The binder covers a largely helical patch of rubrerythrin from Mahella, where tyrosine, tryptophan and methionine side chains lie beside a strip of charged and polar ones.

Target sequence: MYADKSDLVRRIREAMEGERHDAAFYAVLIEMAPPEDKDIIKGIREDELKHYRMFSDMYTYLTGSSISVPEPEISPPKSYKDGLASAIMGETNAVEEYRIILIEAPFWYMKNWMYIIVTDEQKHADRFNMLYSRA

Starting antibody Fv: VH: EVKLQQSGAELARPGTSVKLSCKASGYTFTNDISQWIKQRPGQGLEWIGAVVFENGATRFSQKFKGKATLTADKSSSTAYMQLSSLSSEDSAVYFCARQPLDDPGGPLGGILYWGQGTSVTVSA VL: DIVMTQSQKFMSTSIGDRVSITCKASQNYGFFVAWYQQKPGQSPKLLIYSATNRYTGVPDRFIGSESGTDFTLTISNMQSEDLADYFCQQSLLIRLAFGAGTKLELK

Predicted complex (target, then binder):
Amino acid sequence: MYADKSDLVRRIREAMEGERHDAAFYAVLIEMAPPEDKDIIKGIREDELKHYRMFSDMYTYLTGSSISVPEPEISPPKSYKDGLASAIMGETNAVEEYRIILIEAPFWYMKNWMYIIVTDEQKHADRFNMLYSRA
Amino acid sequence: EVKLQQSGAELARPGTSVKLSCKASGYTFTNDISQWIKQRPGQGLEWIGAVVFENGATRFSQKFKGKATLTADKSSSTAYMQLSSLSSEDSAVYFCARQPLDDPGGPLGGILYWGQGTSVTVSA
Amino acid sequence: DIVMTQSQKFMSTSIGDRVSITCKASQNYGFFVAWYQQKPGQSPKLLIYSATNRYTGVPDRFIGSESGTDFTLTISNMQSEDLADYFCQQSLLIRLAFGAGTKLELK
Repeated sequence: MYADKSDLVRRIREAMEGERHDAAFYAVLIEMAPPEDKDIIKGIREDELKHYRMFSDMYTYLTGSSISVPEPEISPPKSYKDGLASAIMGETNAVEEYRIILIEAPFWYMKNWMYIIVTDEQKHADRFNMLYSRA
Repeated sequence: EVKLQQSGAELARPGTSVKLSCKASGYTFTNDISQWIKQRPGQGLEWIGAVVFENGATRFSQKFKGKATLTADKSSSTAYMQLSSLSSEDSAVYFCARQPLDDPGGPLGGILYWGQGTSVTVSA
Repeated sequence: DIVMTQSQKFMSTSIGDRVSITCKASQNYGFFVAWYQQKPGQSPKLLIYSATNRYTGVPDRFIGSESGTDFTLTISNMQSEDLADYFCQQSLLIRLAFGAGTKLELK
């Protein structure tokens, strides 16, 4: 049984909400992106869908229950470049939030899963920054 | 030595149910998932579903929802699978497997511990 | 459901050859992909986990690799004891899926 289980479960639910938000937001960015950028953003969005599924299994394992988090409505950014800037900030904030989940994770498999997710978010920030610098 | 001992072969008639068991010994599993896998003669492995020992949570492949029921008894380290409304398509070997999640250095995403399989034969 | 596709049901090979068995995930579920060897009448035996890591005691000739949603098990210098069925498996924490399997046969 996990110490401080309620905080970990809350953080995982918040992470699921963030991943759903990011998947929806990146779909908007893909539509705004020039052709040469679209595949990079699609790859990032696929990782967000992967993260949602990973967090969903963690939630079920810890709570015995399943939840479904709907994709939110997204107001398009003012420009593609503004959208990329928001994505960079969102991804770097996720790195900070998700490493707390990594630290609190109660067993080896979950810590390793969180390491993958945290490093994916850092990778996304780097890739969005590359797109930003050339937009 | 870790051992997953599955219950004996089952001979059943169509429309009936069977309940298979899988008992672990030789290792104290913590934070553990019991997996169940079907293999028809000469065919591949099919994932049926899983049960979490700690809280009884289950996941099933879509094909086996309504067909399989999974339970776990933490005190006896035994997992159970009941197959209902048996038909000839349910004739197969059924494996249990255990996935301990709190084993540092263990094979992440790999299943190390498998039972010997239980043969279920459904005949009129 | 997770879907894993092994497109080759049978592969003919010779002792000493390099053989590659492929497996494709329907979506990006991550790299928690395992490979198993199974001989008739036996339970599956873990060879590779996390796409590329050999389990303890597995010979060096078994090599796992990945590219996106494509996963490959390579046997470099095939031995007679390597004639078996091979299955890939994708996992999340709770959910699994297996490929249909590939049987290695002698030419």

Binder residues carry HC (heavy chain) or LC (light chain), while target residues have no prefix, and numbering runs sequentially along each chain. Every structure and binding outcome here comes from computation, not experiment. The starting design is the first running best.

Judge the variant with HC I33K, HC P104L, LC L92N and LC I94S: does predicted binding drop? Yes, steeply. HC I33 and LC I94 lay against Y61, HC P104 against W108, and LC L92 against W113. The variant has no reliable pose. Putting polar or charged groups beside aromatic rings may be costly, though no single mutation can be blamed.

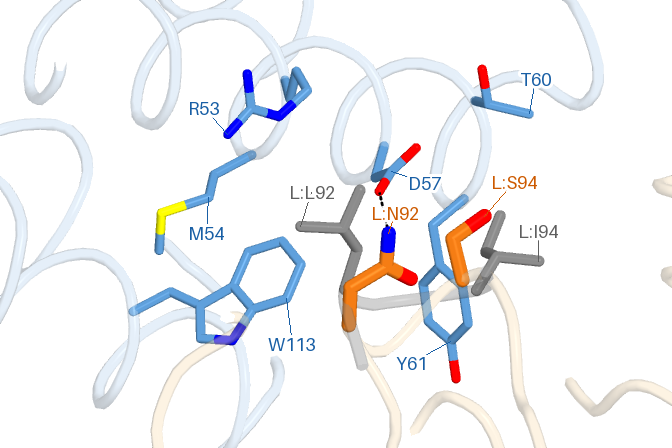
LC L92N and LC I94S near D57, Y61 and W113, with old side chains gray, new ones orange and target residues blue. Here and below, any dashes link polar atoms that lie close in one sampled model; only those that persist from model to model count as bonds in the text.

I'm curious whether HC I33L, HC P104A, LC L92K and LC I94V leave the target bound more firmly in the model. No, far less firmly. These same positions get mostly nonpolar replacements, yet no dependable pose emerges. Lysine may suit the space by W113 poorly, or the smaller alanine and valine may leave gaps.

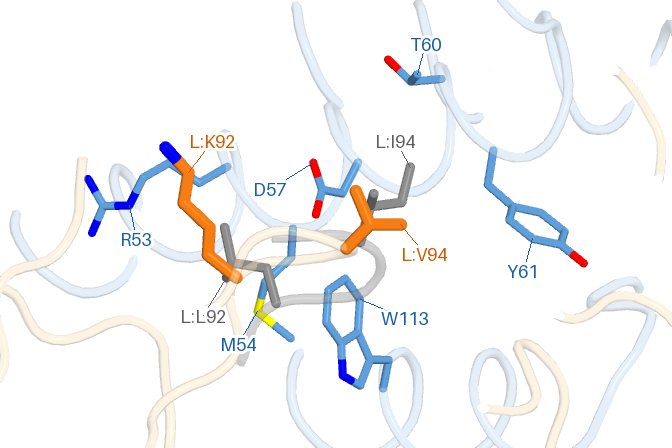
LC I94V and LC L92K near D57, Y61 and W113, overlaid on the earlier pose.

What do LC N28T, LC G30P and LC L93N do to predicted affinity? They lower it sharply. In CDR-L1, the LC N28 backbone hydrogen-bonded to R53 and LC G30 grazed K50. In CDR-L3, LC L93 nestled among D57, M58, Y61 and W113. The new pose is uncertain, but asparagine plausibly fits that oily pocket badly, and proline restricts the loop's backbone.

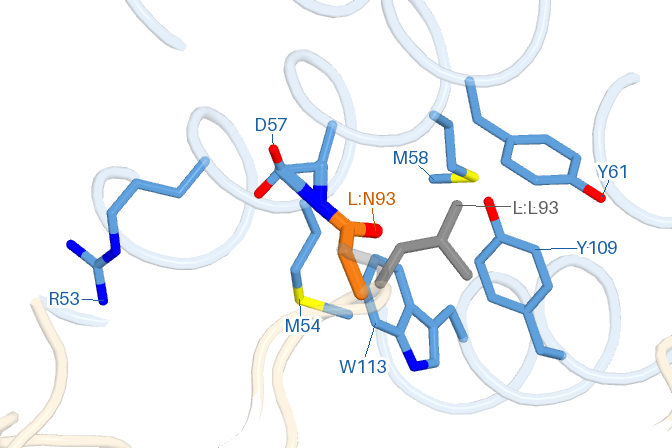
LC L93N near D57, M58, Y61 and W113.

Judge HC N55S: does computed binding drop? No, it holds about steady, and the running best stays. The CDR-H2 asparagine hydrogen-bonded to the Y61 backbone, whereas the shorter serine only brushes T60, Y61 and G64. HC R59 loses its bond to S66, and LC R95 gains one to the R53 backbone. The asparagine's bond seems dispensable, or else compensated.

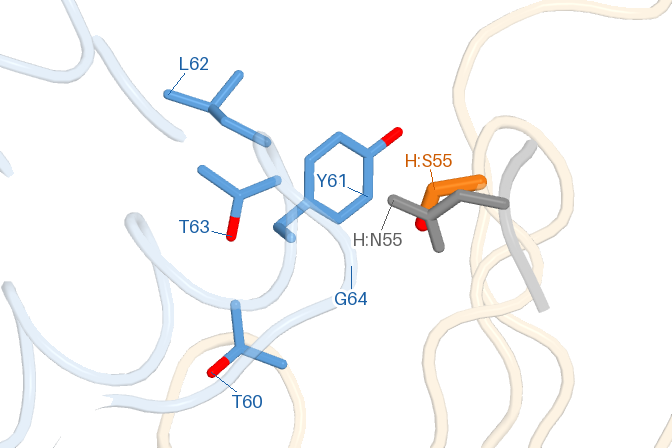
HC N55S near T60, Y61 and G64.

Is the target predicted to be held more firmly with HC D102F, HC D103S, HC L108E and LC I94L? Yes, more firmly, and this becomes the running best. In CDR-H3, HC D102 touched F107 and HC D103 skimmed W108, but neither replacement makes a lasting contact. HC E108 keeps the leucine's contact with Y109 but not N112. LC L94 stays against D57 and T60, giving up Y61 and a backbone bond to D57.

Elsewhere, LC S91 and the LC L93 backbone gain hydrogen bonds to Y109. The benefit may come from this resettling around the tyrosine, but the credit belongs to the set.

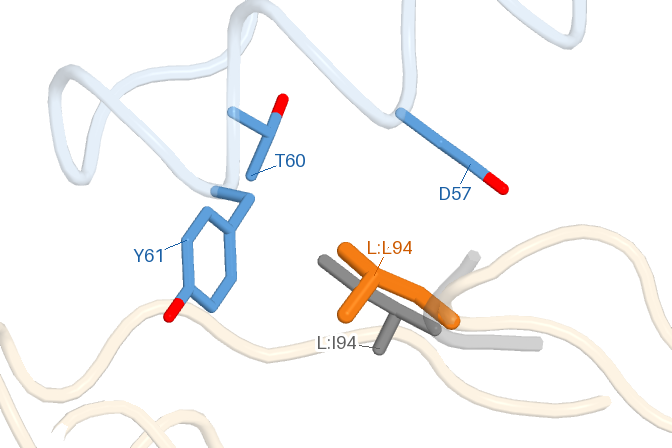
LC I94L near D57, T60 and Y61.

How do HC R59Y, LC F31L and LC R95W affect modelled affinity? They reduce it greatly, leaving no trustworthy pose. Both arginines formed salt bridges with D57, and HC R59 also hydrogen-bonded to S56, T60 and S66. LC F31 had no stable contact at this stage. Neutral rings cannot supply the positive charge that pairs with D57, a likely source of the loss.

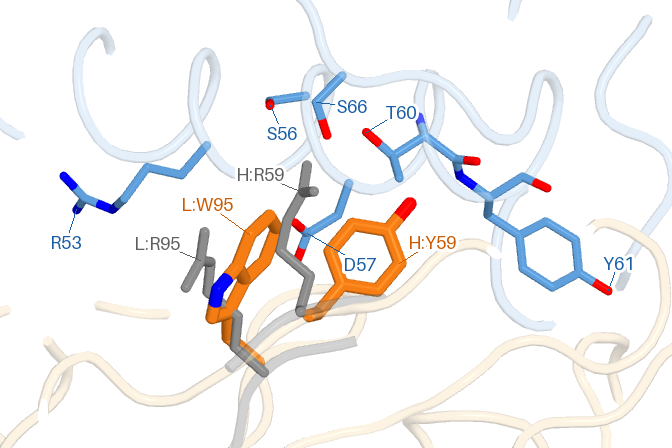
HC R59Y and LC R95W near S56, D57, T60 and S66, overlaid on the earlier pose.

Judge HC L101G, HC I111M and LC F32Y together: does predicted binding fall? No, it climbs, and all are carried forward. LC Y32 keeps the ring's contacts with Y109 and N112, loses W113, and adds a hydrogen bond to N112, which its hydroxyl could supply. HC 111 makes no steady contact before or after.

Glycine gives up the contact HC L101 made with Y61, while neighboring HC F102 now meets Y61 and Y109, perhaps using the freed room. The LC Y29 backbone gains a bond to W113, although HC N31, HC P104 and LC L94 lose contacts. Which mutation matters most is unresolved.

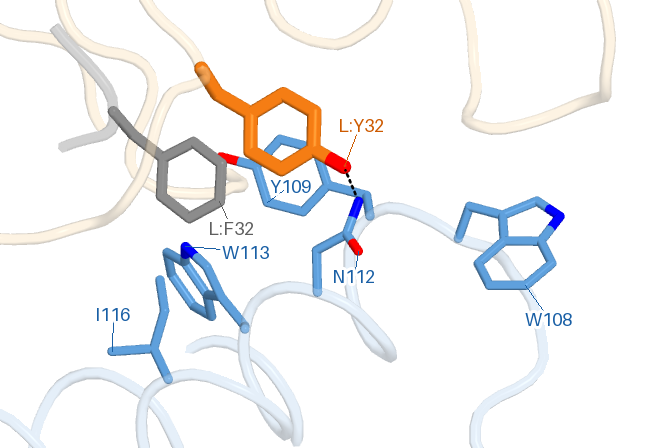
LC F32Y near Y109, N112 and W113.

Would HC F102Y, LC Y29W and LC L94G give a firmer predicted hold than the running best? No, a much weaker one, without a credible pose. HC F102 sat among Y61, F107 and Y109. LC Y29 lay along K50 and M54, bonding to R53 and W113, and LC L94 touched Y61. Enlarging the rings may crowd their sites, while glycine removes a side chain altogether.

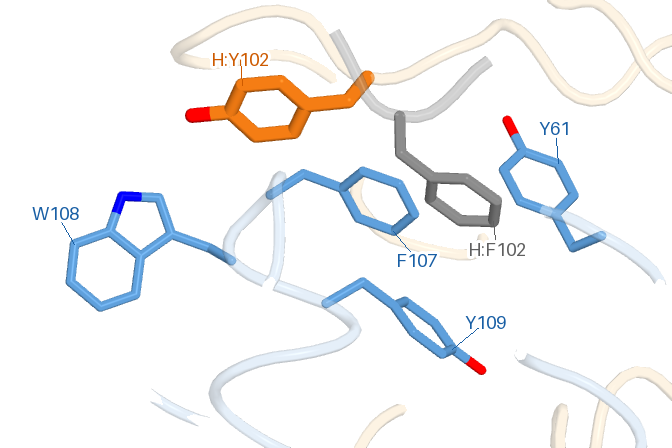
HC F102Y near Y61, F107 and Y109, overlaid on the earlier pose.

What happens to computed affinity with HC R59I, HC G109L, LC Y32M and LC L93Y? It plunges, and the pose is unresolved. Isoleucine cannot reproduce the HC R59 polar network, and methionine lacks the LC Y32 hydroxyl. Larger side chains also replace HC G109, which skimmed Y109, and the enclosed LC L93. Any of these could contribute.

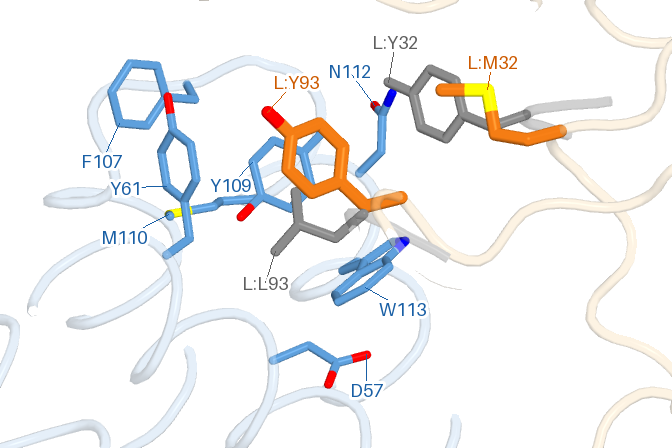
LC L93Y and LC Y32M near Y61, Y109, N112 and W113.

Judge LC L93F alone: does modelled binding drop? Yes, it drops. The ring keeps most of the leucine's contacts and reaches M54, F107 and M110, but loses W113. HC N31 and HC E108 gain contacts, while LC Y29 loses its hold on R53, M54 and W113. The pocket seems to suit leucine's shape, with the ring filling it at a neighboring loop's expense.

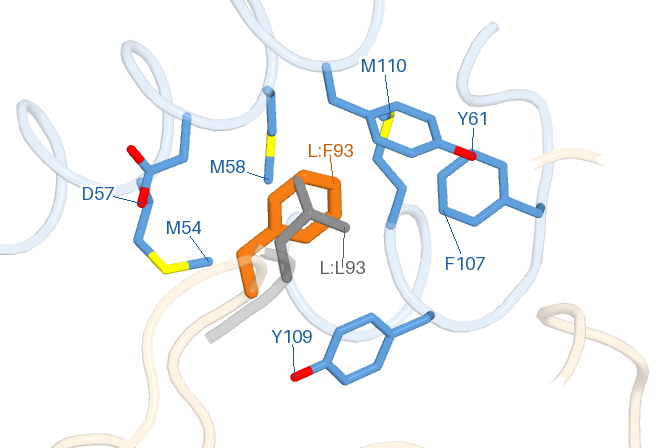
LC L93F near M54, M58, Y61, F107 and M110.

I wonder whether HC N31F, HC E108F, LC V33L and LC L93M tighten predicted binding. No, they loosen it greatly. HC N31 only grazed Y61, HC E108 grazed W108 and Y109, and LC V33 had no steady contact. Flexible methionine may fill the LC L93 pocket less well, but with no reliable pose and added bulk elsewhere, the cause stays open.

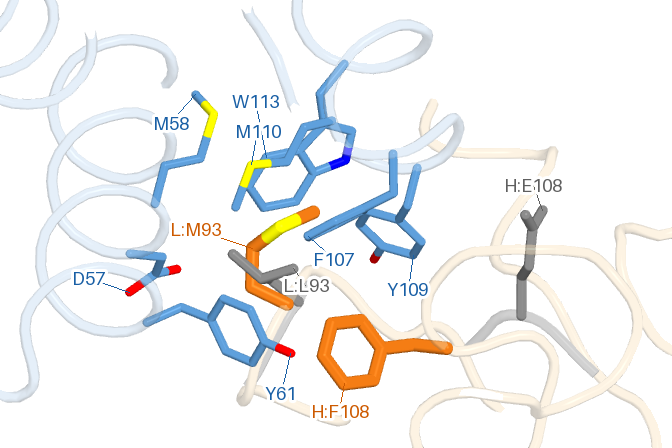
LC L93M and HC E108F near M58, Y61 and Y109, overlaid on the earlier pose.

What does HC G110A do to predicted affinity? It raises it, giving a new running best. Neither residue makes steady contact with the target. LC Y29 gains packing against W113 but loses its R53 bond, and LC Y32 loses packing against N112. These shifts do not clearly explain the gain; alanine may steady CDR-H3 by limiting backbone freedom.

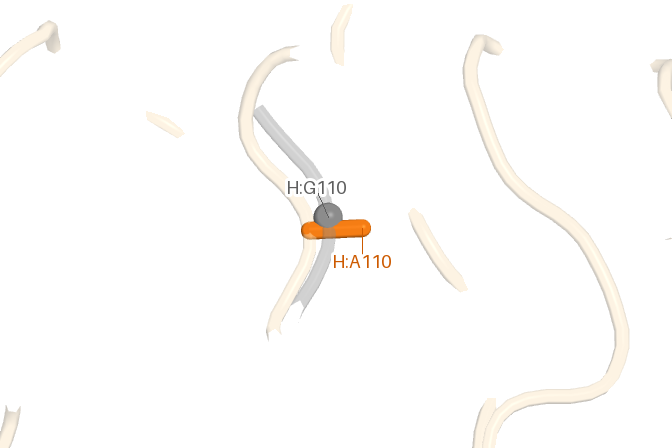
HC G110A, with no target residue close enough to draw.

Judge HC R59Y, LC Y32V, LC L92I and LC L93T: does computed binding decline? Yes, severely, and no convincing pose remains. The side chains that bridged to D57 and bonded to N112 are gone. LC L92 rested against W113 and LC L93 filled the adjoining pocket, where residues that branch close to the backbone may fit poorly. The effects cannot be separated.

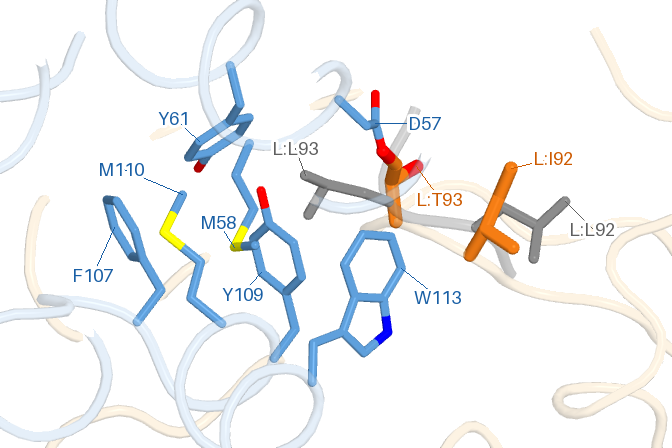
LC L93T and LC L92I near M58, Y61, Y109 and W113.

Does LC F31D leave the target more firmly bound in the model? No, far less firmly. The ring lay against N112, whereas aspartate makes no lasting contact. LC Y29 regains its R53 bond but loses packing against W113, and LC S91 loses packing against Y109. So large an effect from a lone mutation suggests that the ring also supports the surrounding loops.

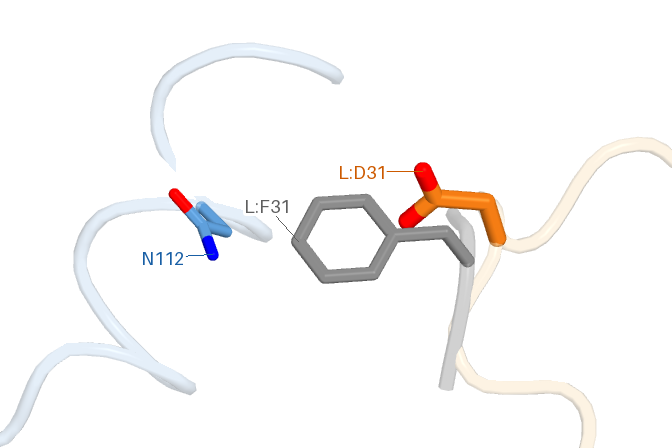
LC F31D near N112.

What do LC Y29L, LC S91L and LC L93F do to expected affinity? They cut it sharply. LC L29 retains K50 but loses M54 and W113. LC L91 still touches Y109, without the serine's hydrogen bonds. LC F93 trades F107 for M110 and loses its backbone bond to Y109. LC Y32 gains W113, but LC Q27 and LC F31 lose contacts. Extra hydrophobic bulk apparently cannot replace the bonds to Y109.

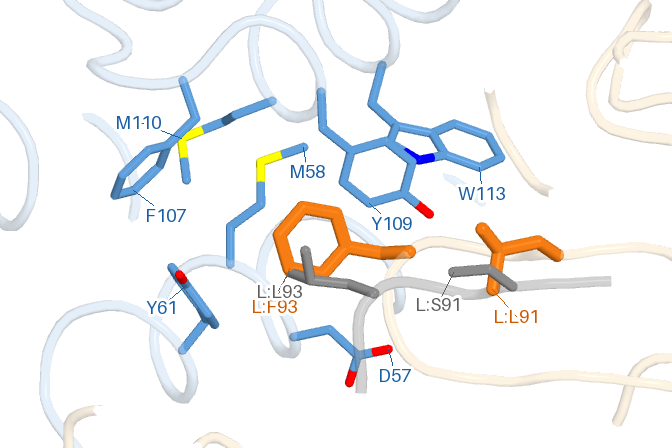
LC L93F and LC S91L near Y61, Y109, M110 and W113.

The best design overall comes from the HC G110A trial. It also carries HC L101G, HC D102F, HC D103S, HC L108E, HC I111M, LC F32Y and LC I94L. It has a confidently modelled interface and is predicted to bind far better than the start.

Final sequence: VH: EVKLQQSGAELARPGTSVKLSCKASGYTFTNDISQWIKQRPGQGLEWIGAVVFENGATRFSQKFKGKATLTADKSSSTAYMQLSSLSSEDSAVYFCARQPGFSPGGPEGAMLYWGQGTSVTVSA VL: DIVMTQSQKFMSTSIGDRVSITCKASQNYGFYVAWYQQKPGQSPKLLIYSATNRYTGVPDRFIGSESGTDFTLTISNMQSEDLADYFCQQSLLLRLAFGAGTKLELK

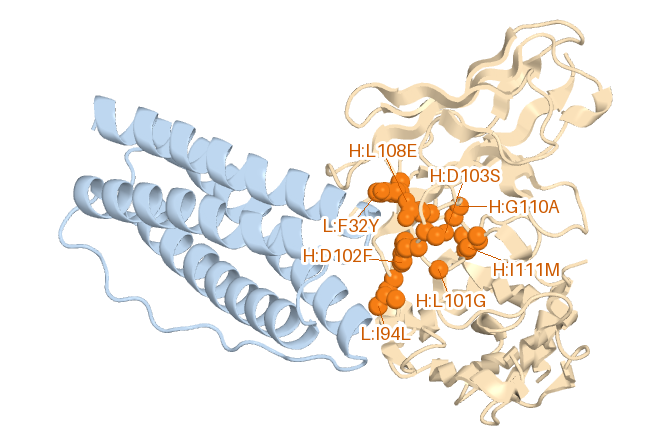
The whole final complex, with the target pale blue, the binder pale orange and side chains that differ from the start as orange spheres.

So what does this target want from a binder? The predictions favor fitted nonpolar side chains on its aromatic patch: leucine at LC 93 among M58, Y61, Y109 and W113, leucines at LC 92 and LC 94, and phenylalanine at HC 102. They favor aromatic rings at LC 29 and LC 31, hydrogen bonds from LC S91 to Y109 and LC Y32 to N112, and arginines at HC 59 and LC 95 facing D57. Alanine is preferred to glycine at HC 110, and HC 55 tolerates serine.

The clearest things to avoid are aspartate at LC 31 and phenylalanine at LC 93. Removing the arginines or putting polar groups against the aromatic patch also looks unfavorable, though that evidence comes only from combined mutations.